The target was bacterial translation initiation factor IF-1, a small protein that helps the ribosome begin protein synthesis. Its site spanned the N-terminal tail, a loop carrying a proline, a tyrosine and an aspartate, and neighbouring strand and helix surfaces bearing arginines.

Target sequence: MANNPLTEANGVVTEALPNTQFRVKLEDGREILAHLGGKMRLYHIKVMPGDNVRLQLSPYDDKGRITFRLK

The binder was an antibody Fv, with its heavy chain (HC) and light chain (LC) each numbered sequentially. Starting design: VH: QVQLVQSGAEVKKPGSSVKVSCKASGGTDTNYISNWVRQAPGQGLEWMGGIIFSSGITNYAQKFQGRVTITADKSTSTAYMELSSLRSEDTAVYYCARLSRNPRDYGYGIFVWGQGTTVTVSS VL: QSVLTQPPSASGTPGQRVTISCSGSSSNMVDNSINWYQQLPGTAPKLLIYDNNKRQSGVPDRFSGSKSGTSASLAISGLQSEDEADYYCAAIDIFVFRVVFGGGIKLTVL

All structures and binding outcomes described here were predicted computationally, and none was measured.

In the starting design, target Tyr60 was surrounded by HC Asn31, Ile33, Ile52 and Tyr108 and by LC Ile94, while HC Arg101 and Tyr108 engaged target Asp61. LC Asp31 paired with target Arg41 and Arg65, and LC Asp93 also met Arg65. LC Phe95 lay across the target's strands, and CDR-H2 and the adjoining framework reached its tail.

Introducing HC R101W was predicted to lower binding relative to the starting design, which served as the first running best. This CDR-H3 arginine had formed a salt bridge with target Asp61 and a backbone hydrogen bond to target Tyr60. Tryptophan could not supply the charge, a plausible cause, but the variant's pose was too uncertain to show new contacts.

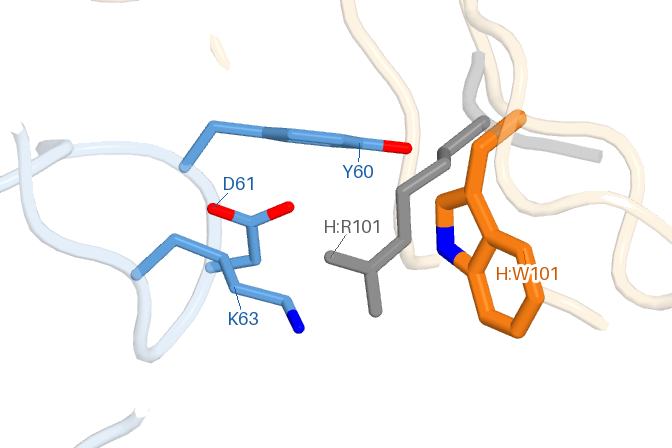
HC R101W overlaid on the starting pose, with the old side chain in gray, the new one in orange and target Tyr60, Asp61 and Lys63 in blue. Only one of the repeated predictions is pictured each time, with dashes for its possible hydrogen bonds; the discussion ignores those that don't recur across predictions.

HC R101Q also seemed to diminish predicted affinity. Glutamine kept a long polar side chain and removed a positive charge from the vicinity of target Lys63, but gave up the ion pair with target Asp61. No reliable pose emerged, so it was only an inference that the attraction mattered more than the repulsion.

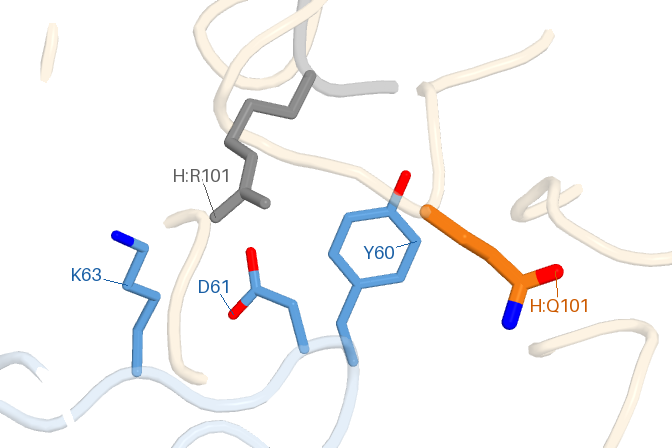
HC R101Q overlaid on the starting pose, beside target Tyr60, Asp61 and Lys63.

Following LC V30L, computed affinity increased over the running best, and the substitution was carried forward. In CDR-L1, valine had rested against target Gly38. Leucine kept that contact and added a backbone hydrogen bond to target Arg41, although HC Gln65 lost its bond to target Asn3. The longer side chain may have seated the loop better against the helix, where glycine leaves room for close approach.

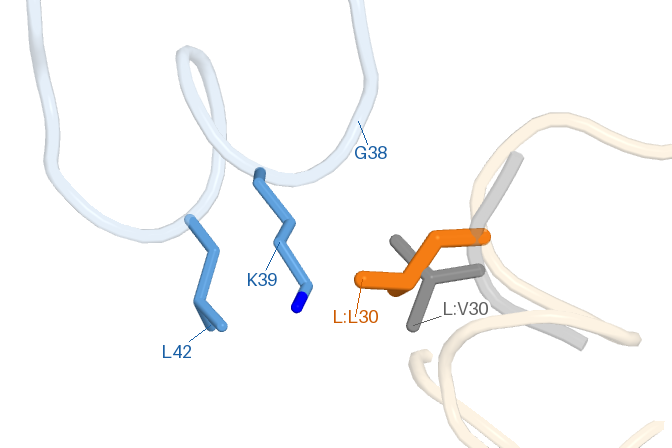
LC V30L beside target Gly38, Lys39 and Leu42.

The binder bearing HC Y108K underperformed the running best by a wide margin in the predictions. The CDR-H3 tyrosine had both packed against target Tyr60 and hydrogen-bonded to target Asp61. Lysine could in principle pair with the aspartate, but offered no ring for packing. That loss probably mattered, though the variant could not be placed with confidence.

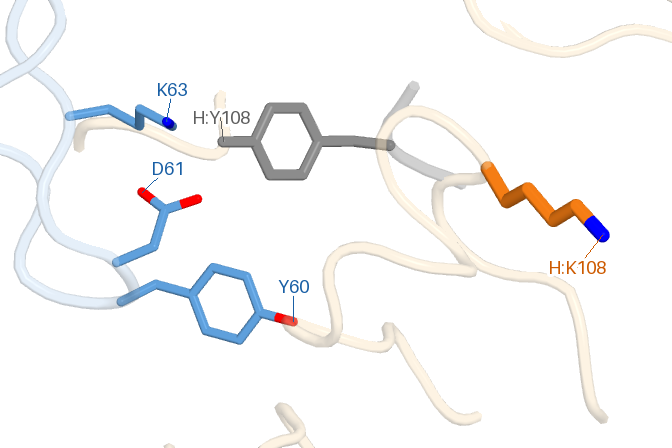
HC Y108K overlaid on the earlier pose, beside target Tyr60, Asp61 and Lys63.

The expected effect of LC D31Q was weaker binding. This CDR-L1 aspartate had formed salt bridges with target Arg41 and Arg65, touched Gly37 and accepted a hydrogen bond from the Gly38 backbone. Glutamine's contacts remained unresolved, but a longer, neutral side chain presumably suited this basic patch less well.

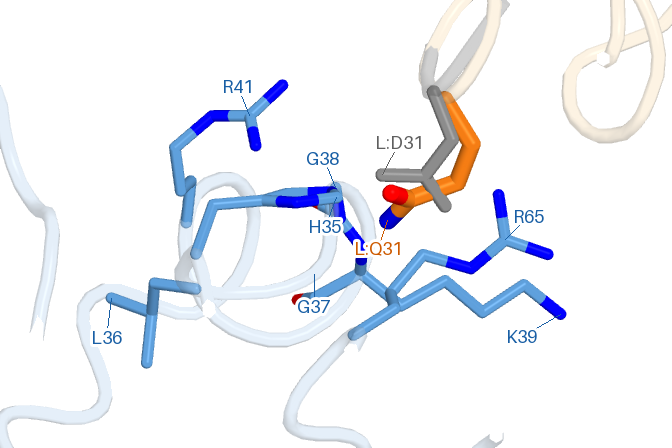
LC D31Q overlaid on the earlier pose, among target residues including Gly37, Gly38, Arg41 and Arg65.

Introducing LC L30Q was predicted to lower binding sharply. Leucine had contacted target Gly38 and bonded to Arg41 through its backbone, whereas the variant gave no dependable pose. Glutamine has the same backbone and a similar size, which pointed to the loss of hydrophobic character as the cause.

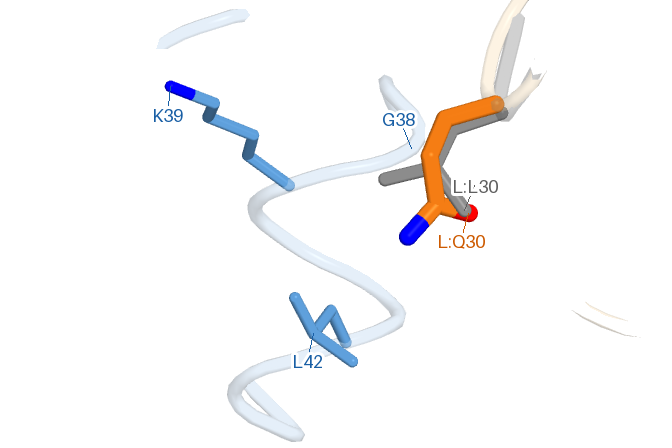
LC L30Q overlaid on the earlier pose, beside target Gly38, Lys39 and Leu42.

LC L30G seemed to diminish modelled affinity greatly as well. Glycine removed the side chain that had lain against target Gly38 and may have loosened CDR-L1. The geometry was again uncertain, but together the residues tried here suggested a preference for a substantial nonpolar side chain.

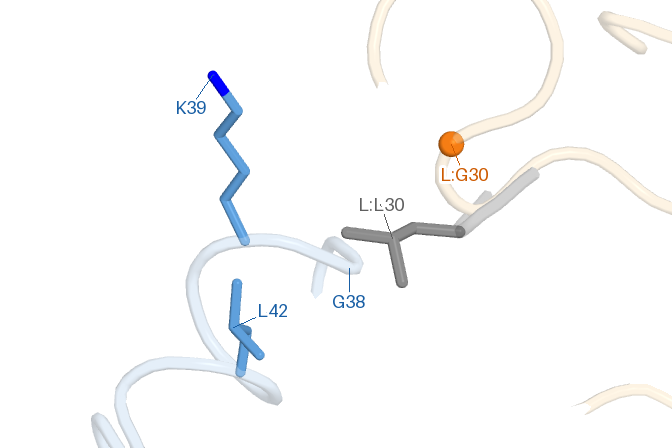
LC L30G overlaid on the earlier pose, beside target Gly38, Lys39 and Leu42.

With the running best as reference, predicted affinity decreased following HC Y32R. This CDR-H1 tyrosine had only grazed target Tyr60, and the arginine variant had no trustworthy placement, so direct contacts did not explain the result. The tyrosine may have supported its neighbours, HC Asn31 and Ile33, which did press on that target ring.

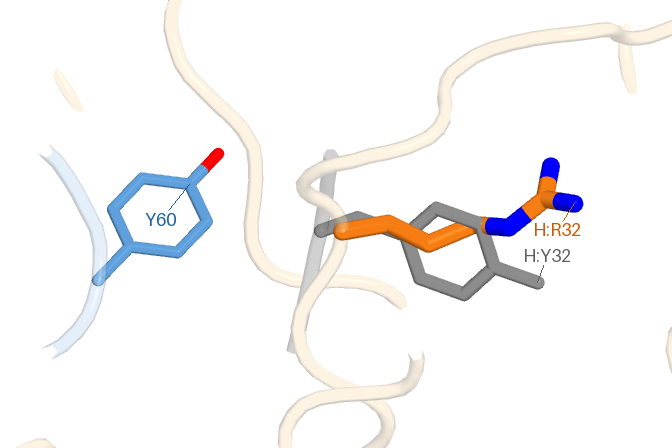
HC Y32R overlaid on the earlier pose, near target Tyr60.

The binder bearing HC T58L was predicted to outperform the running best and took its place. At this CDR-H2 position, threonine's backbone had hydrogen-bonded to target Asn4, and with leucine the bond ran between the two backbones. Nearby, HC Ile57 gained packing against target Pro59, HC Tyr60 reached target Met1, and HC Gln65 recovered its bond to target Asn3. The benefit may therefore have come from a resettling of the whole segment.

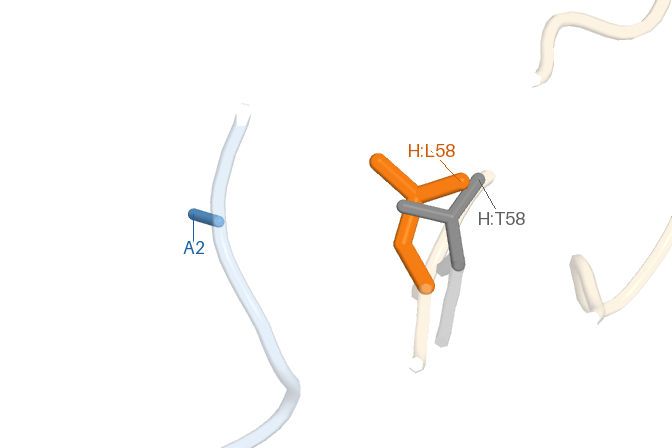
HC T58L beside target Ala2.

The computed effect of LC D93R was much weaker binding. The CDR-L3 aspartate had formed a salt bridge with target Arg65. Reversing its charge probably turned attraction into repulsion while adding bulk, although the new arrangement could not be established.

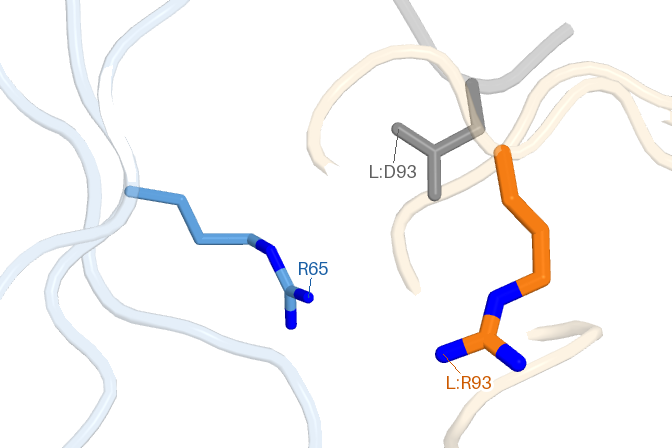
LC D93R beside target Arg65.

Introducing HC Y32L lowered predicted binding by a large amount. Like tyrosine, leucine made only glancing contact with target Tyr60, and the differences lay elsewhere. HC Ile52 came away from target Tyr60, HC Arg101 lost its backbone bond to the same residue, and HC Ile57 left target Pro59. This suggested that HC position 32 helped shape the surrounding loops.

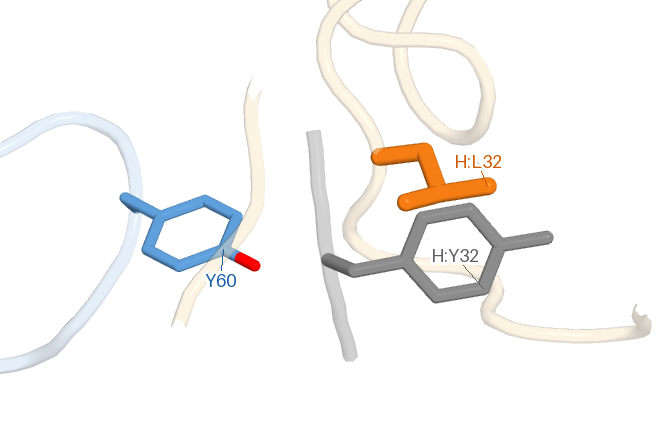
HC Y32L near target Tyr60.

HC Y32W appeared to diminish computed affinity, though less severely than leucine had. Contact with target Tyr60 stayed marginal, and the framework residue HC Tyr60 lost its packing against target Met1. Those changes explained little. Since arginine, leucine and tryptophan all fell short, the position may have depended on the particular shape of tyrosine.

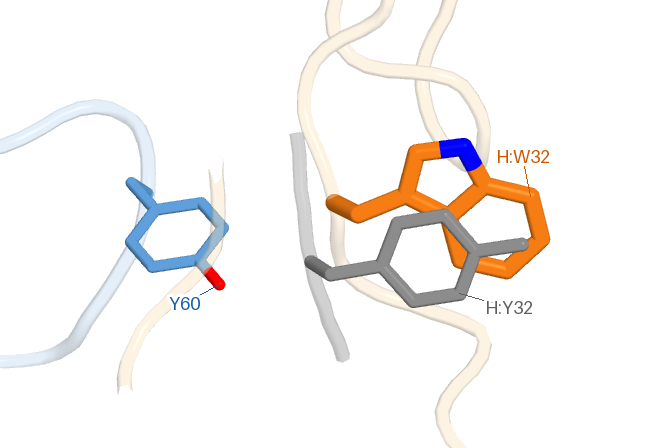
HC Y32W near target Tyr60.

Following HC R101L, modelled affinity fell far below that of the running best. Arginine had lain against target Asp61 as well as pairing with its charge, and the leucine variant settled into no clear pose. Aromatic, polar and aliphatic replacements had now all fared worse, consistent with a need for the salt bridge.

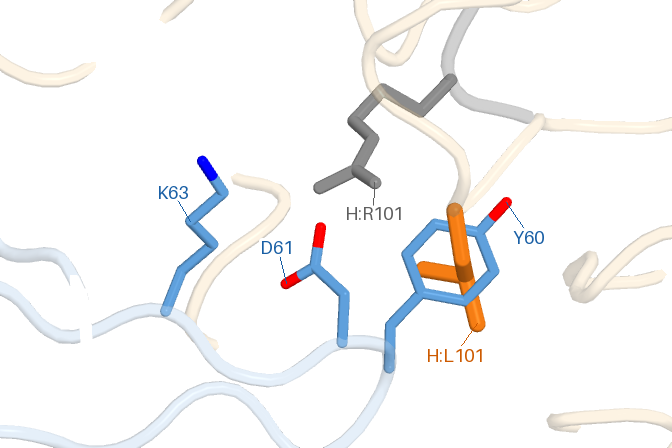
HC R101L overlaid on the earlier pose, beside target Tyr60, Asp61 and Lys63.

The binder bearing LC N32L performed much like the running best in the predictions, and the substitution was not kept. Neither asparagine nor leucine made a consistent target contact at this CDR-L1 position. That probably explained its tolerance, despite the sensitivity of the two residues before it.

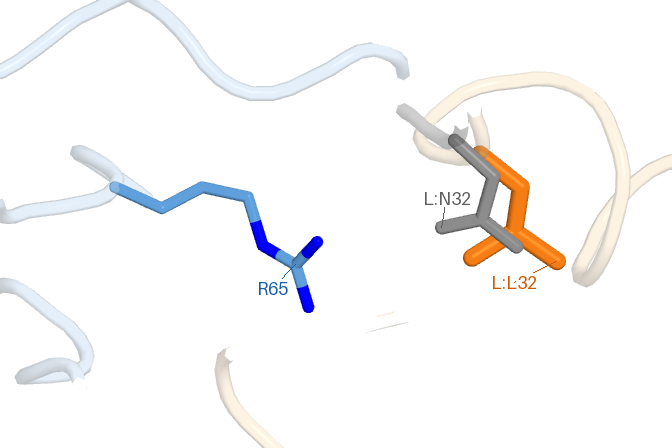
LC N32L shown with target Arg65.

The expected effect of HC I33V was that binding became weaker. Valine, shorter by one carbon, still reached target Tyr60 from CDR-H1. However, that tyrosine lost its packing with LC Ile94 and its bond to the HC Arg101 backbone, and HC Ile57 parted from target Pro59. Isoleucine's extra bulk may have held the target loop in position for these other partners.

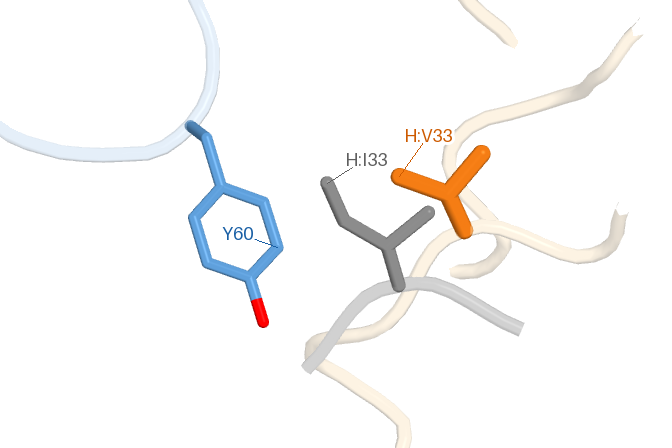
HC I33V beside target Tyr60.

Introducing HC S100A was predicted to leave binding about intact, and serine was retained. Both residues merely brushed target Tyr60 from CDR-H3, so the hydroxyl appeared dispensable. Contacts of HC Ile57, Asn59 and Tyr60 with target Pro59, Asn3 and Met1, respectively, disappeared without evident cost.

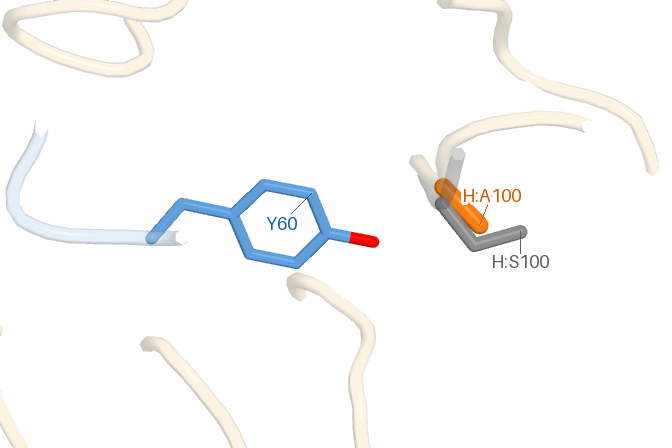
HC S100A near target Tyr60.

HC L58Y seemed to leave modelled affinity essentially unchanged, so leucine stayed. Tyrosine preserved the backbone bond with target Asn4 and added packing against target Met1 and Ala2. Meanwhile, HC Tyr60 lost its contact with target Met1 and its backbone bond to target Asn3. Gains and losses along the tail may have cancelled.

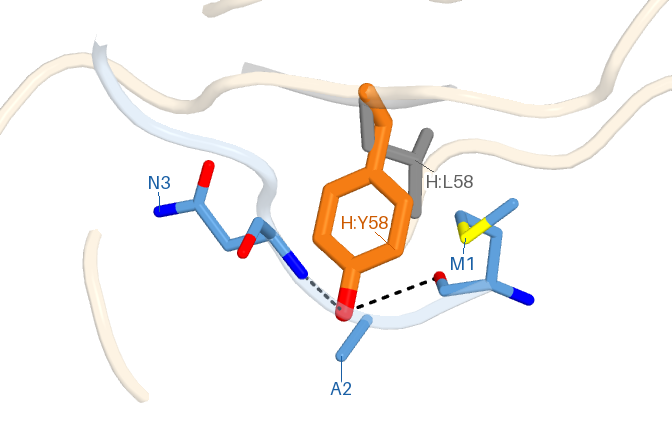
HC L58Y beside target Met1, Ala2 and Asn3.

Predicted affinity increased following LC F97L, and this variant became the running best. The CDR-L3 phenylalanine had scarcely reached target Pro59, whereas leucine packed against both Pro5 and Pro59. HC Ile57 and Leu58 lost their contacts with target Asn4, and HC Asn59 its bond to target Asn3. The smaller, branched side chain may have fitted the two proline rings well enough to outweigh those losses.

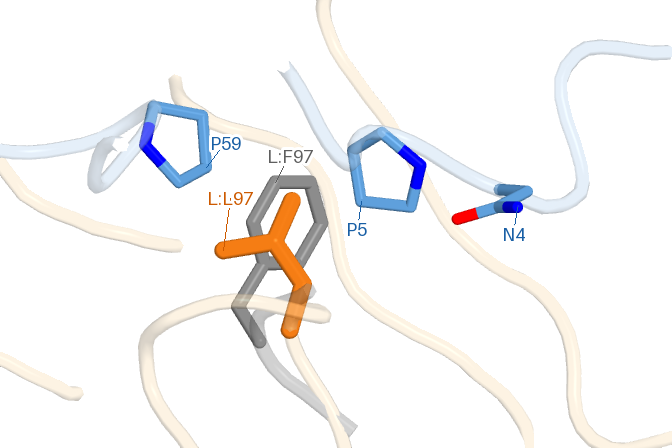
LC F97L beside target Asn4, Pro5 and Pro59.

The best design overall carried HC T58L + LC V30L + LC F97L. It was predicted to bind far better than the starting design, with moderate confidence in the modelled interface. Its sequence was: VH: QVQLVQSGAEVKKPGSSVKVSCKASGGTDTNYISNWVRQAPGQGLEWMGGIIFSSGILNYAQKFQGRVTITADKSTSTAYMELSSLRSEDTAVYYCARLSRNPRDYGYGIFVWGQGTTVTVSS VL: QSVLTQPPSASGTPGQRVTISCSGSSSNMLDNSINWYQQLPGTAPKLLIYDNNKRQSGVPDRFSGSKSGTSASLAISGLQSEDEADYYCAAIDIFVLRVVFGGGIKLTVL

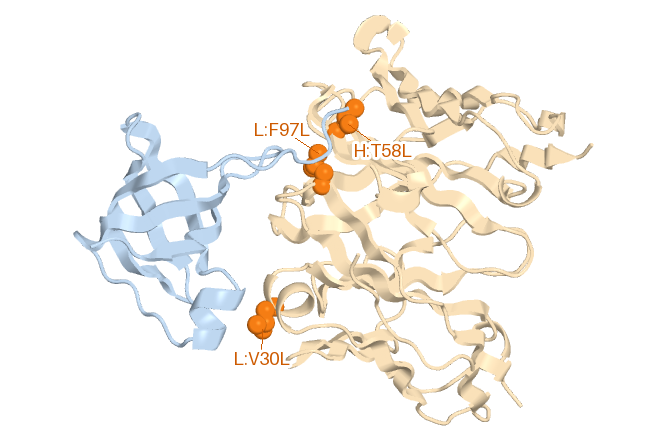
The final complex, with the target in pale blue, the binder in pale orange and the side chains of HC T58L + LC V30L + LC F97L as orange spheres.

Overall, the predictions favored a binder that enclosed target Tyr60 and matched the charges on the surrounding surface. For that target loop, this meant isoleucine at HC position 33, a ring able to hydrogen-bond at HC Tyr108, and the positive charge of HC Arg101 opposite target Asp61. HC Tyr32 appeared to lend indirect support. Target Arg41 and Arg65 were best met by the acidic LC Asp31 and Asp93. LC Phe95 covered a broad patch including target His35, Gln56 and Arg65, although no substitution tested its importance.

Around this core, the predictions favored leucine at LC position 30 against target Gly38, leucine at LC position 97 against target Pro5 and Pro59, and leucine or tyrosine at HC position 58 beside the tail. Individual hydrogen bonds to the tail seemed expendable, and LC position 32 and HC position 100 each tolerated the one substitution tried. The changes to avoid were neutralizing or reversing the paired charges, placing glutamine or glycine at LC position 30, exchanging HC Tyr108 for lysine, shortening HC Ile33, and replacing HC Tyr32 simply because it made little contact with the target.